# Reading a nanobody interface on an NAD(P)-dependent oxidoreductase

The surface this nanobody covers, on an NAD(P)-dependent oxidoreductase from Paracoccaceae, takes in the enzyme's N-terminus, the ends of two helices and neighbouring loops and strands. Small nonpolar side chains and exposed backbone lie here among charged residues. All structures and binding changes below are computational predictions, not observations.

Target sequence: MTSIVGIAGSSRLSVPVLRRLRDCGLDARGLLADGGQSQPSVDDAERFAKGLATLVVLATDIGETEDILFETSALASRATDLERVIICGTLTPRYVRALRHRIPARIAIIDAPVLGSPRQAGEGQLSFLVGGTAEAVAGAQPVLAALSRRVERMGALGAGTSAKVLRDFLSASSAAMTRLALDWAQAQGLDEPKLLSMLEATPARSMVATEFDTAEYALDNPGSDDTVTALVRDVEGALDCALQDAHLTPPGALRDAFRNLRARALH

Starting nanobody: QVQLVETGGGLVQPGGSLRLSCTASGFTISTYVMTWYRQAPGKQRELVAVIFKKPGFTNYTDSVRGRFTISRDNTKNMVYLQMNSLKPEDTAVYYCNVWDNKSWGQGTQVTVSS

A model of the two together, with the target as the first chain:
């Protein structure tokens, strides 16, 4: 009767998510690297898979997701009791939709990319943008409710990922334009903190300063692969995938602006 | 055998209140995550509220947050849903369940009409 929830993947959110689920009293376990290891063993995956009903995938990329589901850990076949998979990584919508055809139909799949920091994960304050059938989402809601303040169903499988990519595009665009304006301000000898303070009272308010948790994406977070640069590259990759069949090319000047985005001290 | 019986539904005017009760038998609710779901005609069953095993841990769907309160009485083996400021869109059959249990009771009908 008790549903077992498993967390797999190397995201910065994996440990605080596991801890939060246990704090809520859920029967939760992790398939996480033991300090310093690169991947779980086959024996670890077999033990993890026993009786597993819900799998939460907190992978950093498609390669890790492939390892978890189909290759090294192969949980899509090993977890014979598996009823649902929740894909929380920021992947491409095309890849996420393709998973439906690679995972047995009896297993529900939703994409639920995450907004929030490791601290917010531990406090149950995440937000999820969810794609999937209404039935699949309803079955996953108690797990998501343990982790979050807000869960939004955006549409069919892949729609949560599409929404996340667009939100990240807006965040990256705001950060890039804010940096460009600050570079011009520095060249003119203007007081950059004062300029930013004035902008907070206007529609030009920077999402980086108010809504974007730069601790997840700044280079001052050792051991993280999530940087503003990585965010921009993920957004570019997802947009390229979405536009390929429409024979469109993303604007090169915008891609260049994203690639040059770096944190720097204000002057 | 696991059994869950929902009671307390009825007809109420908008703005009114109802308290639903769920009596559990065949198991002890204190060691489980308990849920309320609802299903309006022609729609899929949706989560309304969840109460986790650890005291003080609850959550709600956005449309009922601030109006509905889930609680439990472990000594009576019962779960409650207090529903205040009821709206016509709250009209549904309400079901209590252990999370992920596949057997559902008959539920209790709540009708909010002006």
């Amino acid at each position: 009767m008790t549903s077992i929830v498993g967390i797999a993947g190397s995201s910065r959110l994996s440990v605080p998510v596991l801890r939060r689920l246990r704090d809520c009293g859920l029967d939760a376990r992790g398939l996480l690297a033991d300090g310093g290891q690169s991947q779980p063993s086959v024996d670890d995956a077999e033990r993890f898979a026993k009786g597993l009903a819900t799998l939460v995938v907190l992978a950093t990329d498609i390669g890790e997701t492939e390892d978890i589901l189909f290759e090294t850990s192969a949980l899509a076949s090993r977890a014979t009791d598996l009823e649902r998979v929740i894909i929380c990584g920021t992947l491409t919508p095309r890849y996420v939709r393709a998973l439906r055809h690679r995972i047995p139909a009896r297993i529900a799949i939703i994409d639920a990319p995450v907004l929030g920091s490791p601290r917010q994960a531990g406090e149950g304050q995440l937000s999820f943008l969810v794609g999937g059938t209404a039935e699949a989402v309803a079955g996953a809601q108690p797990v998501l409710a343990a982790l979050s303040r807000r869960v939004e169903r955006m549409g069919a499988l892949g729609a949560g990922t599409s929404a996340k990519v667009l939100r990240d595009f807006l965040s990256a665009s705001s950060a890039a334009m804010t940096r460009l304006a600050l570079d011009w301000a520095q060249a003119q000898g203007l007081d950059e903190p004062k300029l930013l303070s004035m902008l907070e009272a206007t529609p030009a308010r920077s999402m980086v300063a108010t809504e974007f948790d730069t601790a997840e994406y700044a280079l001052d977070n050792p051991g993280s692969d999530d940087t503003v640069t990585a965010l921009v590259r993920d957004v570019e990759g997802a947009l390229d995938c979405a536009l390929q069949d429409a024979h469109l090319t993303p604007p090169g000047a915008l891609r260049d602006a994203f690639r040059n985005l770096r944190a720097r001290a204000l002057h | 055998q696991v059994q869950l019986v929902e009671t307390g539904g009825g007809l109420v005017q908008p703005g009114g209140s109802l308290r639903l009760s769920c009596t559990a038998s065949g198991f002890t609710i204190s060691t489980y995550v308990m849920t309320w779901y609802r299903q309006a005609p022609g729609k899929q069953r949706e989560l309304v509220a969840v109460i986790f095993k650890k005291p003080g841990f609850t959550n709600y769907t956005d449309s009922v947050r601030g109006r509905f309160t889930i609680s439990r009485d472990n000594t009576k083996n019962m779960v409650y849903l207090q529903m205040n400021s009821l709206k016509p869109e709250d009209t549904a059959v309400y079901y209590c369940n252990v999370w992920d249990n596949k057997s559902w009771g008959q539920g209790t009908q709540v009708t909010v009409s002006s």

Numbering runs sequentially along each chain, not by an antibody scheme. Initially, the binder's CDR2 lies across target C24 and A145, its CDR3 reaches target S3, P142, E83 and R84, and its framework meets target A134, A138 and Q141. Each candidate is compared with the parent, the best design so far.

## K53->W

This CDR2 replacement is expected to reduce affinity sharply. K53 rests against target G25 and makes a backbone-to-backbone hydrogen bond with target C24. Tryptophan bonds to the G25 backbone instead, while binder F52 trades target A145 for L26. The bulky ring may push the loop out of register. The parent stays.

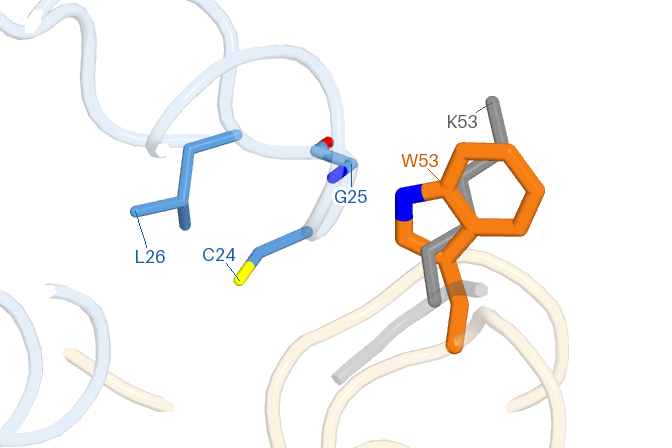
K53->W beside target C24, G25 and L26, with the old side chain gray, the new one orange and target residues blue, as in all close-ups. In every panel, a dashed line is a polar contact in that particular model; the text counts only contacts that most of the models share.

## F57->Y

With F57->Y in CDR2, the candidate ranks higher and becomes the parent. Phenylalanine lies against target R20 and C24; tyrosine keeps both and adds D23. Binder L47 also gains a backbone hydrogen bond to target Q141. A hydroxyl-bearing ring plausibly suits this charged helix end, although no hydrogen bond from it appears.

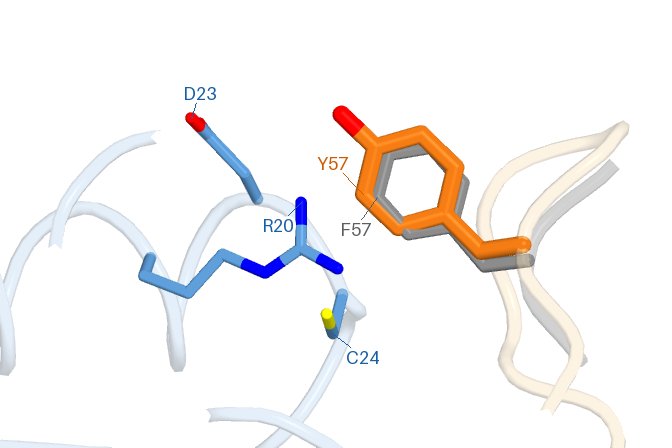
F57->Y with target R20, D23 and C24.

## Y32->N, Y57->L, V98->F and K102->D

Together these replacements, spread over all three CDRs, score far below the parent and are dropped. Position 32 lets go of target M1, and L57 keeps only R20 of the tyrosine's partners. Position 98 has no persistent contact before or after. D102 loses the lysine's salt bridge to target E83, as expected when a positive charge turns negative. The blame cannot be assigned to any one change.

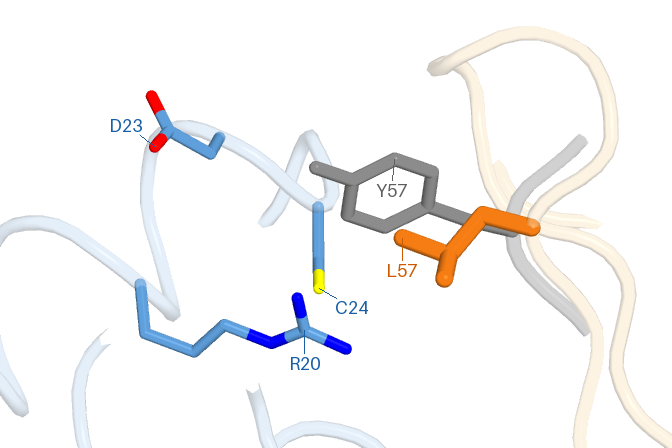
Y57->L with target R20, D23 and C24.

## F27->M

The modelled interaction gets weaker with F27->M in CDR1, so phenylalanine stays. Neither side chain consistently touches the target, and the contacts do not explain the loss. The ring may help support the loop's shape.

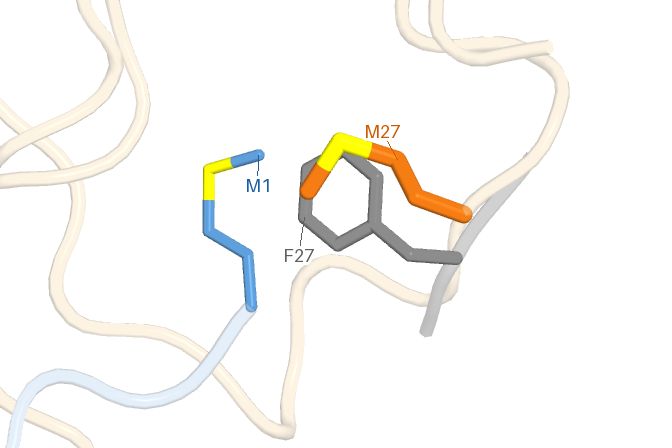
F27->M with target M1.

## Y32->N and K54->N

This pair, in CDR1 and CDR2, outperforms the parent in silico and is carried forward. N32 leans on target M1 much as tyrosine does. Where K54 only touches target D23, N54 nestles against both D23 and C24 and hydrogen-bonds to their backbones. A short amide is well suited to the exposed backbone at a helix end, making N54 the likelier contributor, though it is not tested alone.

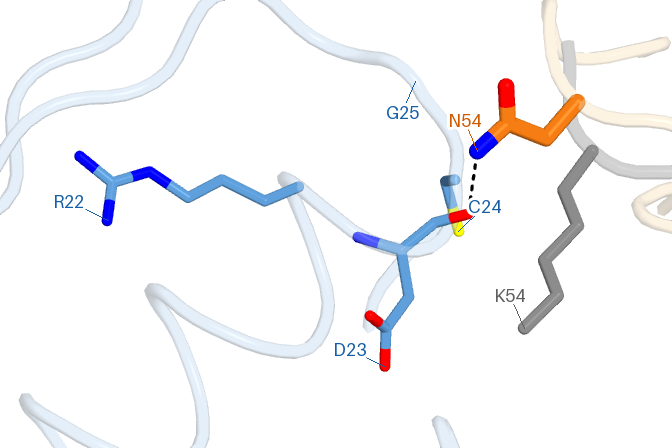
K54->N with target R22, D23, C24 and G25.

## Y57->R

Arginine at CDR2 position 57 ranks lower, and tyrosine is retained. R57 still touches target C24 and gains a hydrogen bond to the D23 backbone, but it gives up the ring's packing against R20 and D23 and brings a positive charge near R20. Repulsion and lost packing probably outweigh the new bond.

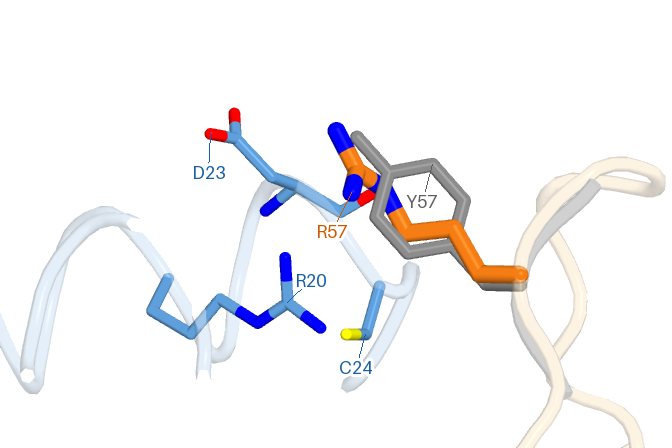
Y57->R with target R20, D23 and C24.

## N32->H and D100->N

These CDR1 and CDR3 replacements leave the ranking essentially level, and the parent stands. Histidine preserves the contact with target M1. D100 hydrogen-bonds to target S3 and forms a salt bridge with R84, but also sits near the negative E83. Neutral N100 keeps just a hydrogen bond to R84. Losing attraction and repulsion together may roughly cancel.

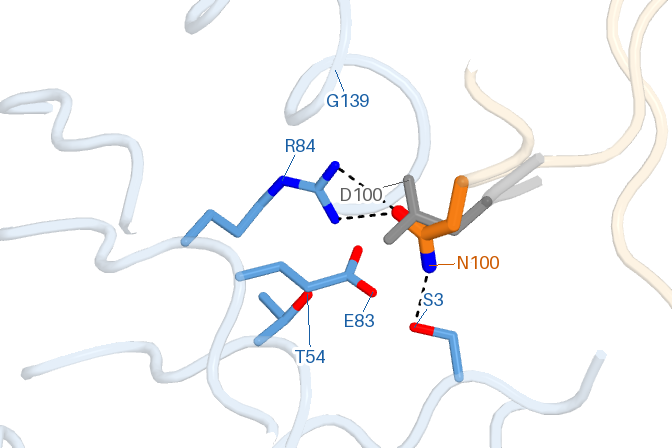
D100->N with target S3, T54, E83, R84 and G139.

## F52->V

Predicted binding falls steeply with F52->V in CDR2, and the candidate is set aside. The phenyl ring sits against target C24, A145 and A146, bridging the two helices. With valine, no reliable bound arrangement emerges. It is probably too short to span this nonpolar patch.

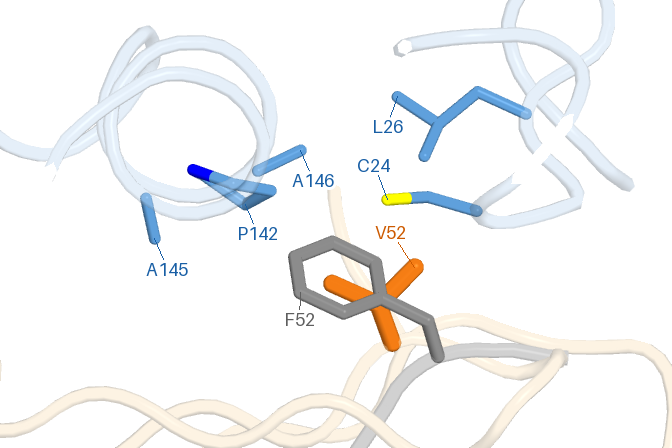
F52->V with target C24, L26, P142, A145 and A146.

## K53->T, N54->R, Y57->F and D100->T

This set of CDR2 and CDR3 changes scores about even with the parent and is not adopted. T53 bonds to the backbone of target G25 rather than C24. R54 rests on C24 and G25 without the asparagine's hydrogen bonds, while F57 matches the tyrosine's contacts. T100 merely touches target S3, and the salt bridges from binder positions 100 and 102 both disappear. The contacts do not reveal what offsets these losses, but those bridges seem dispensable.

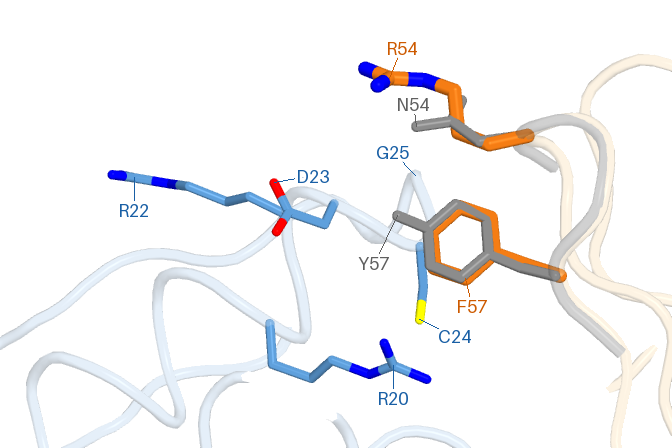
N54->R and Y57->F with target R20, R22, D23, C24 and G25.

## I29->V, F52->Y, W99->F and D100->P

These replacements, touching every CDR, are expected to enhance affinity, and the candidate becomes the parent. Position 29 stays clear of the target. Y52 keeps the ring against target C24 and A146, exchanges A145 for L26, and adds hydrogen bonds to the backbones of P142 and A146. F99 holds target S3, P142 and V143, surrendering the tryptophan's reach to V5, L26 and G139.

P100 swaps the aspartate's polar interactions for packing on target M1 and S3, and may stiffen CDR3. Binder N32 also gains a hydrogen bond to the M1 backbone. Tyrosine's combination of packing and bonding is an appealing explanation, but the credit belongs to the group.

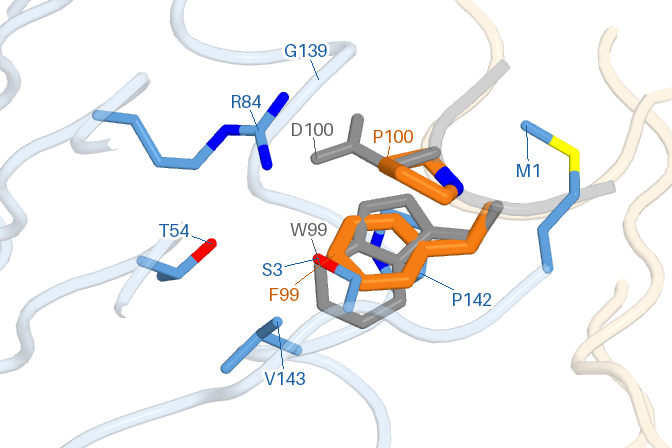
W99->F and D100->P with target M1, S3, T54, R84, G139, P142 and V143.

## K53->D, N54->D, N59->Y and P100->G

This CDR2 and CDR3 combination underperforms badly in silico and is discarded. The nanobody docks differently: D53 and D54 leave the region around target C24 for salt bridges with R12 and R119. Y59 lies on target V15 and R19, abandoning the asparagine's bonds to the A145 and S148 backbones. G100 only grazes target G35, having left M1 and S3. The new charge pairs apparently cannot make up for the original fit.

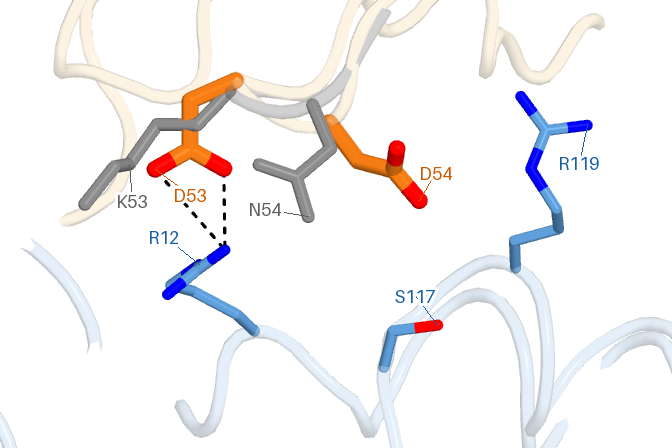
N54->D and K53->D with target R12, S117 and R119, the old binder laid onto the new pose.

## Y52->W, N54->S, Y57->M and N59->Q

The modelled interaction becomes much weaker with these CDR2 replacements, so none is kept. W52 covers the nonpolar patch but loses the hydrogen bond to target A146. S54, like asparagine, bonds to the backbone around target C24. M57 retains C24 while releasing R20 and D23, and Q59 holds target S148 but not A145. Several small misfits may add up, despite serine's hydrogen bonds.

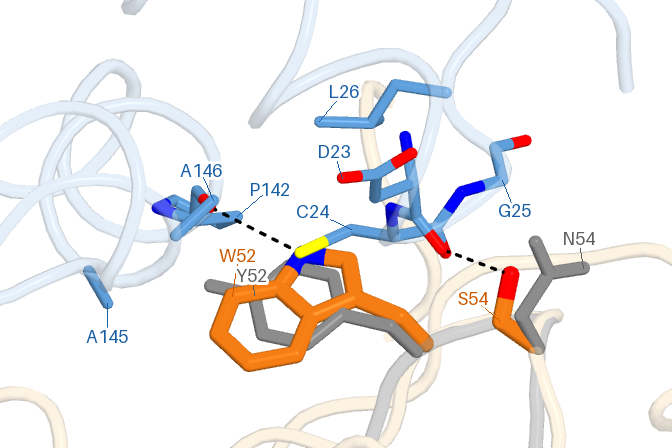
Y52->W and N54->S with target D23, C24, G25, L26, P142, A145 and A146.

## V50->A, Y52->F, F99->L and N101->T

Changing CDR2 and CDR3 this way ranks far lower, leaving the parent in place. Position 50 only brushes target A145 either way. F52 lacks the hydroxyl and the bonds to target P142 and A146. L99 touches target Q141 and P142 but loses S3 and V143. T101 releases target M1, as do binder N32 and V98. The hold seems to loosen on both the helix and the N-terminus, with no single cause isolated.

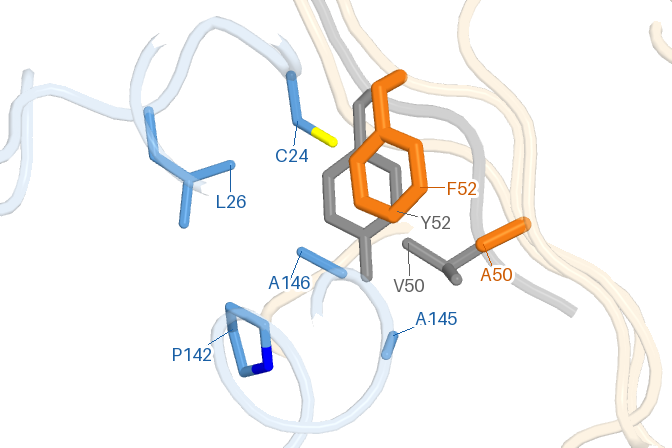
Y52->F and V50->A with target C24, L26, P142, A145 and A146.

## Y52->E

Glutamate at CDR2 position 52 scores far below tyrosine and is rejected. No dependable complex is predicted. The change removes the ring from target C24, L26 and A146 and offers a charge to a nonpolar patch, where shedding water is likely to be costly.

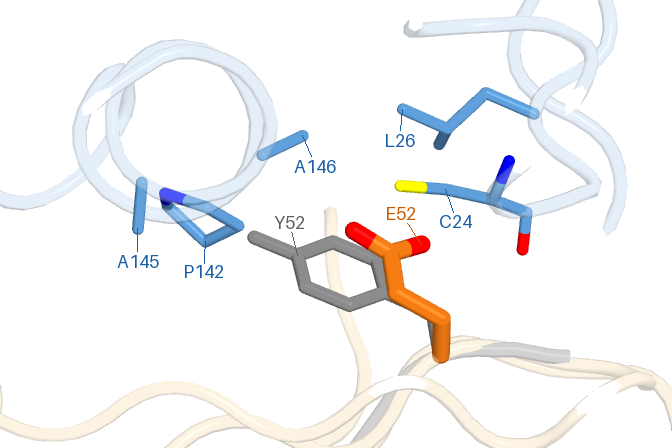
Y52->E with target C24, L26, P142, A145 and A146, the variant laid onto the earlier design's pose.

## The resulting design

The best design carries I29->V, Y32->N, F52->Y, K54->N, F57->Y, W99->F and D100->P. It ranks far above the start, with a confidently predicted interface.

Final nanobody: QVQLVETGGGLVQPGGSLRLSCTASGFTVSTNVMTWYRQAPGKQRELVAVIYKNPGYTNYTDSVRGRFTISRDNTKNMVYLQMNSLKPEDTAVYYCNVFPNKSWGQGTQVTVSS

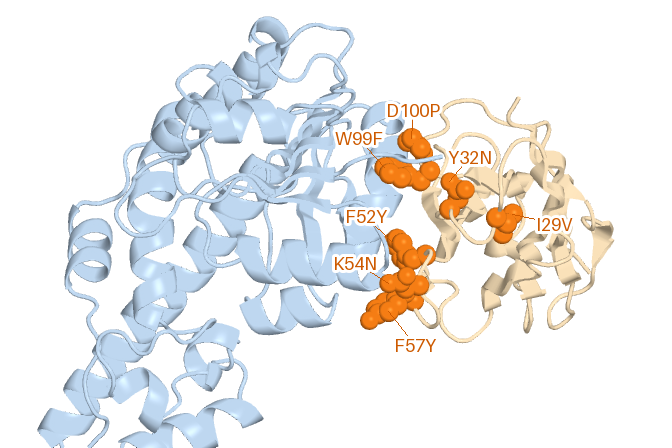
The whole final complex, with the target pale blue, the binder pale orange and side chains that differ from the start as orange spheres.

## What this target wants

The predictions favor an interface centred on CDR2. Binder position 52 needs an aromatic ring against target C24 and A146, with tyrosine also reaching nearby backbone. Position 57 prefers tyrosine beside target R20 and D23. Asparagines at 54 and 59 suit the exposed backbone at the helix ends, although that evidence comes from combined replacements.

In CDR3, the favored designs keep an aromatic at 99 against target P142 and V143. Position 100 accepts uncharged residues, with proline against target M1 and S3 in the best design, and a salt bridge to target R84 appears optional.

The predictions argue against valine or glutamate at binder position 52, tryptophan at 53, arginine at 57, and methionine in place of F27, even though that ring makes no lasting contact with the target.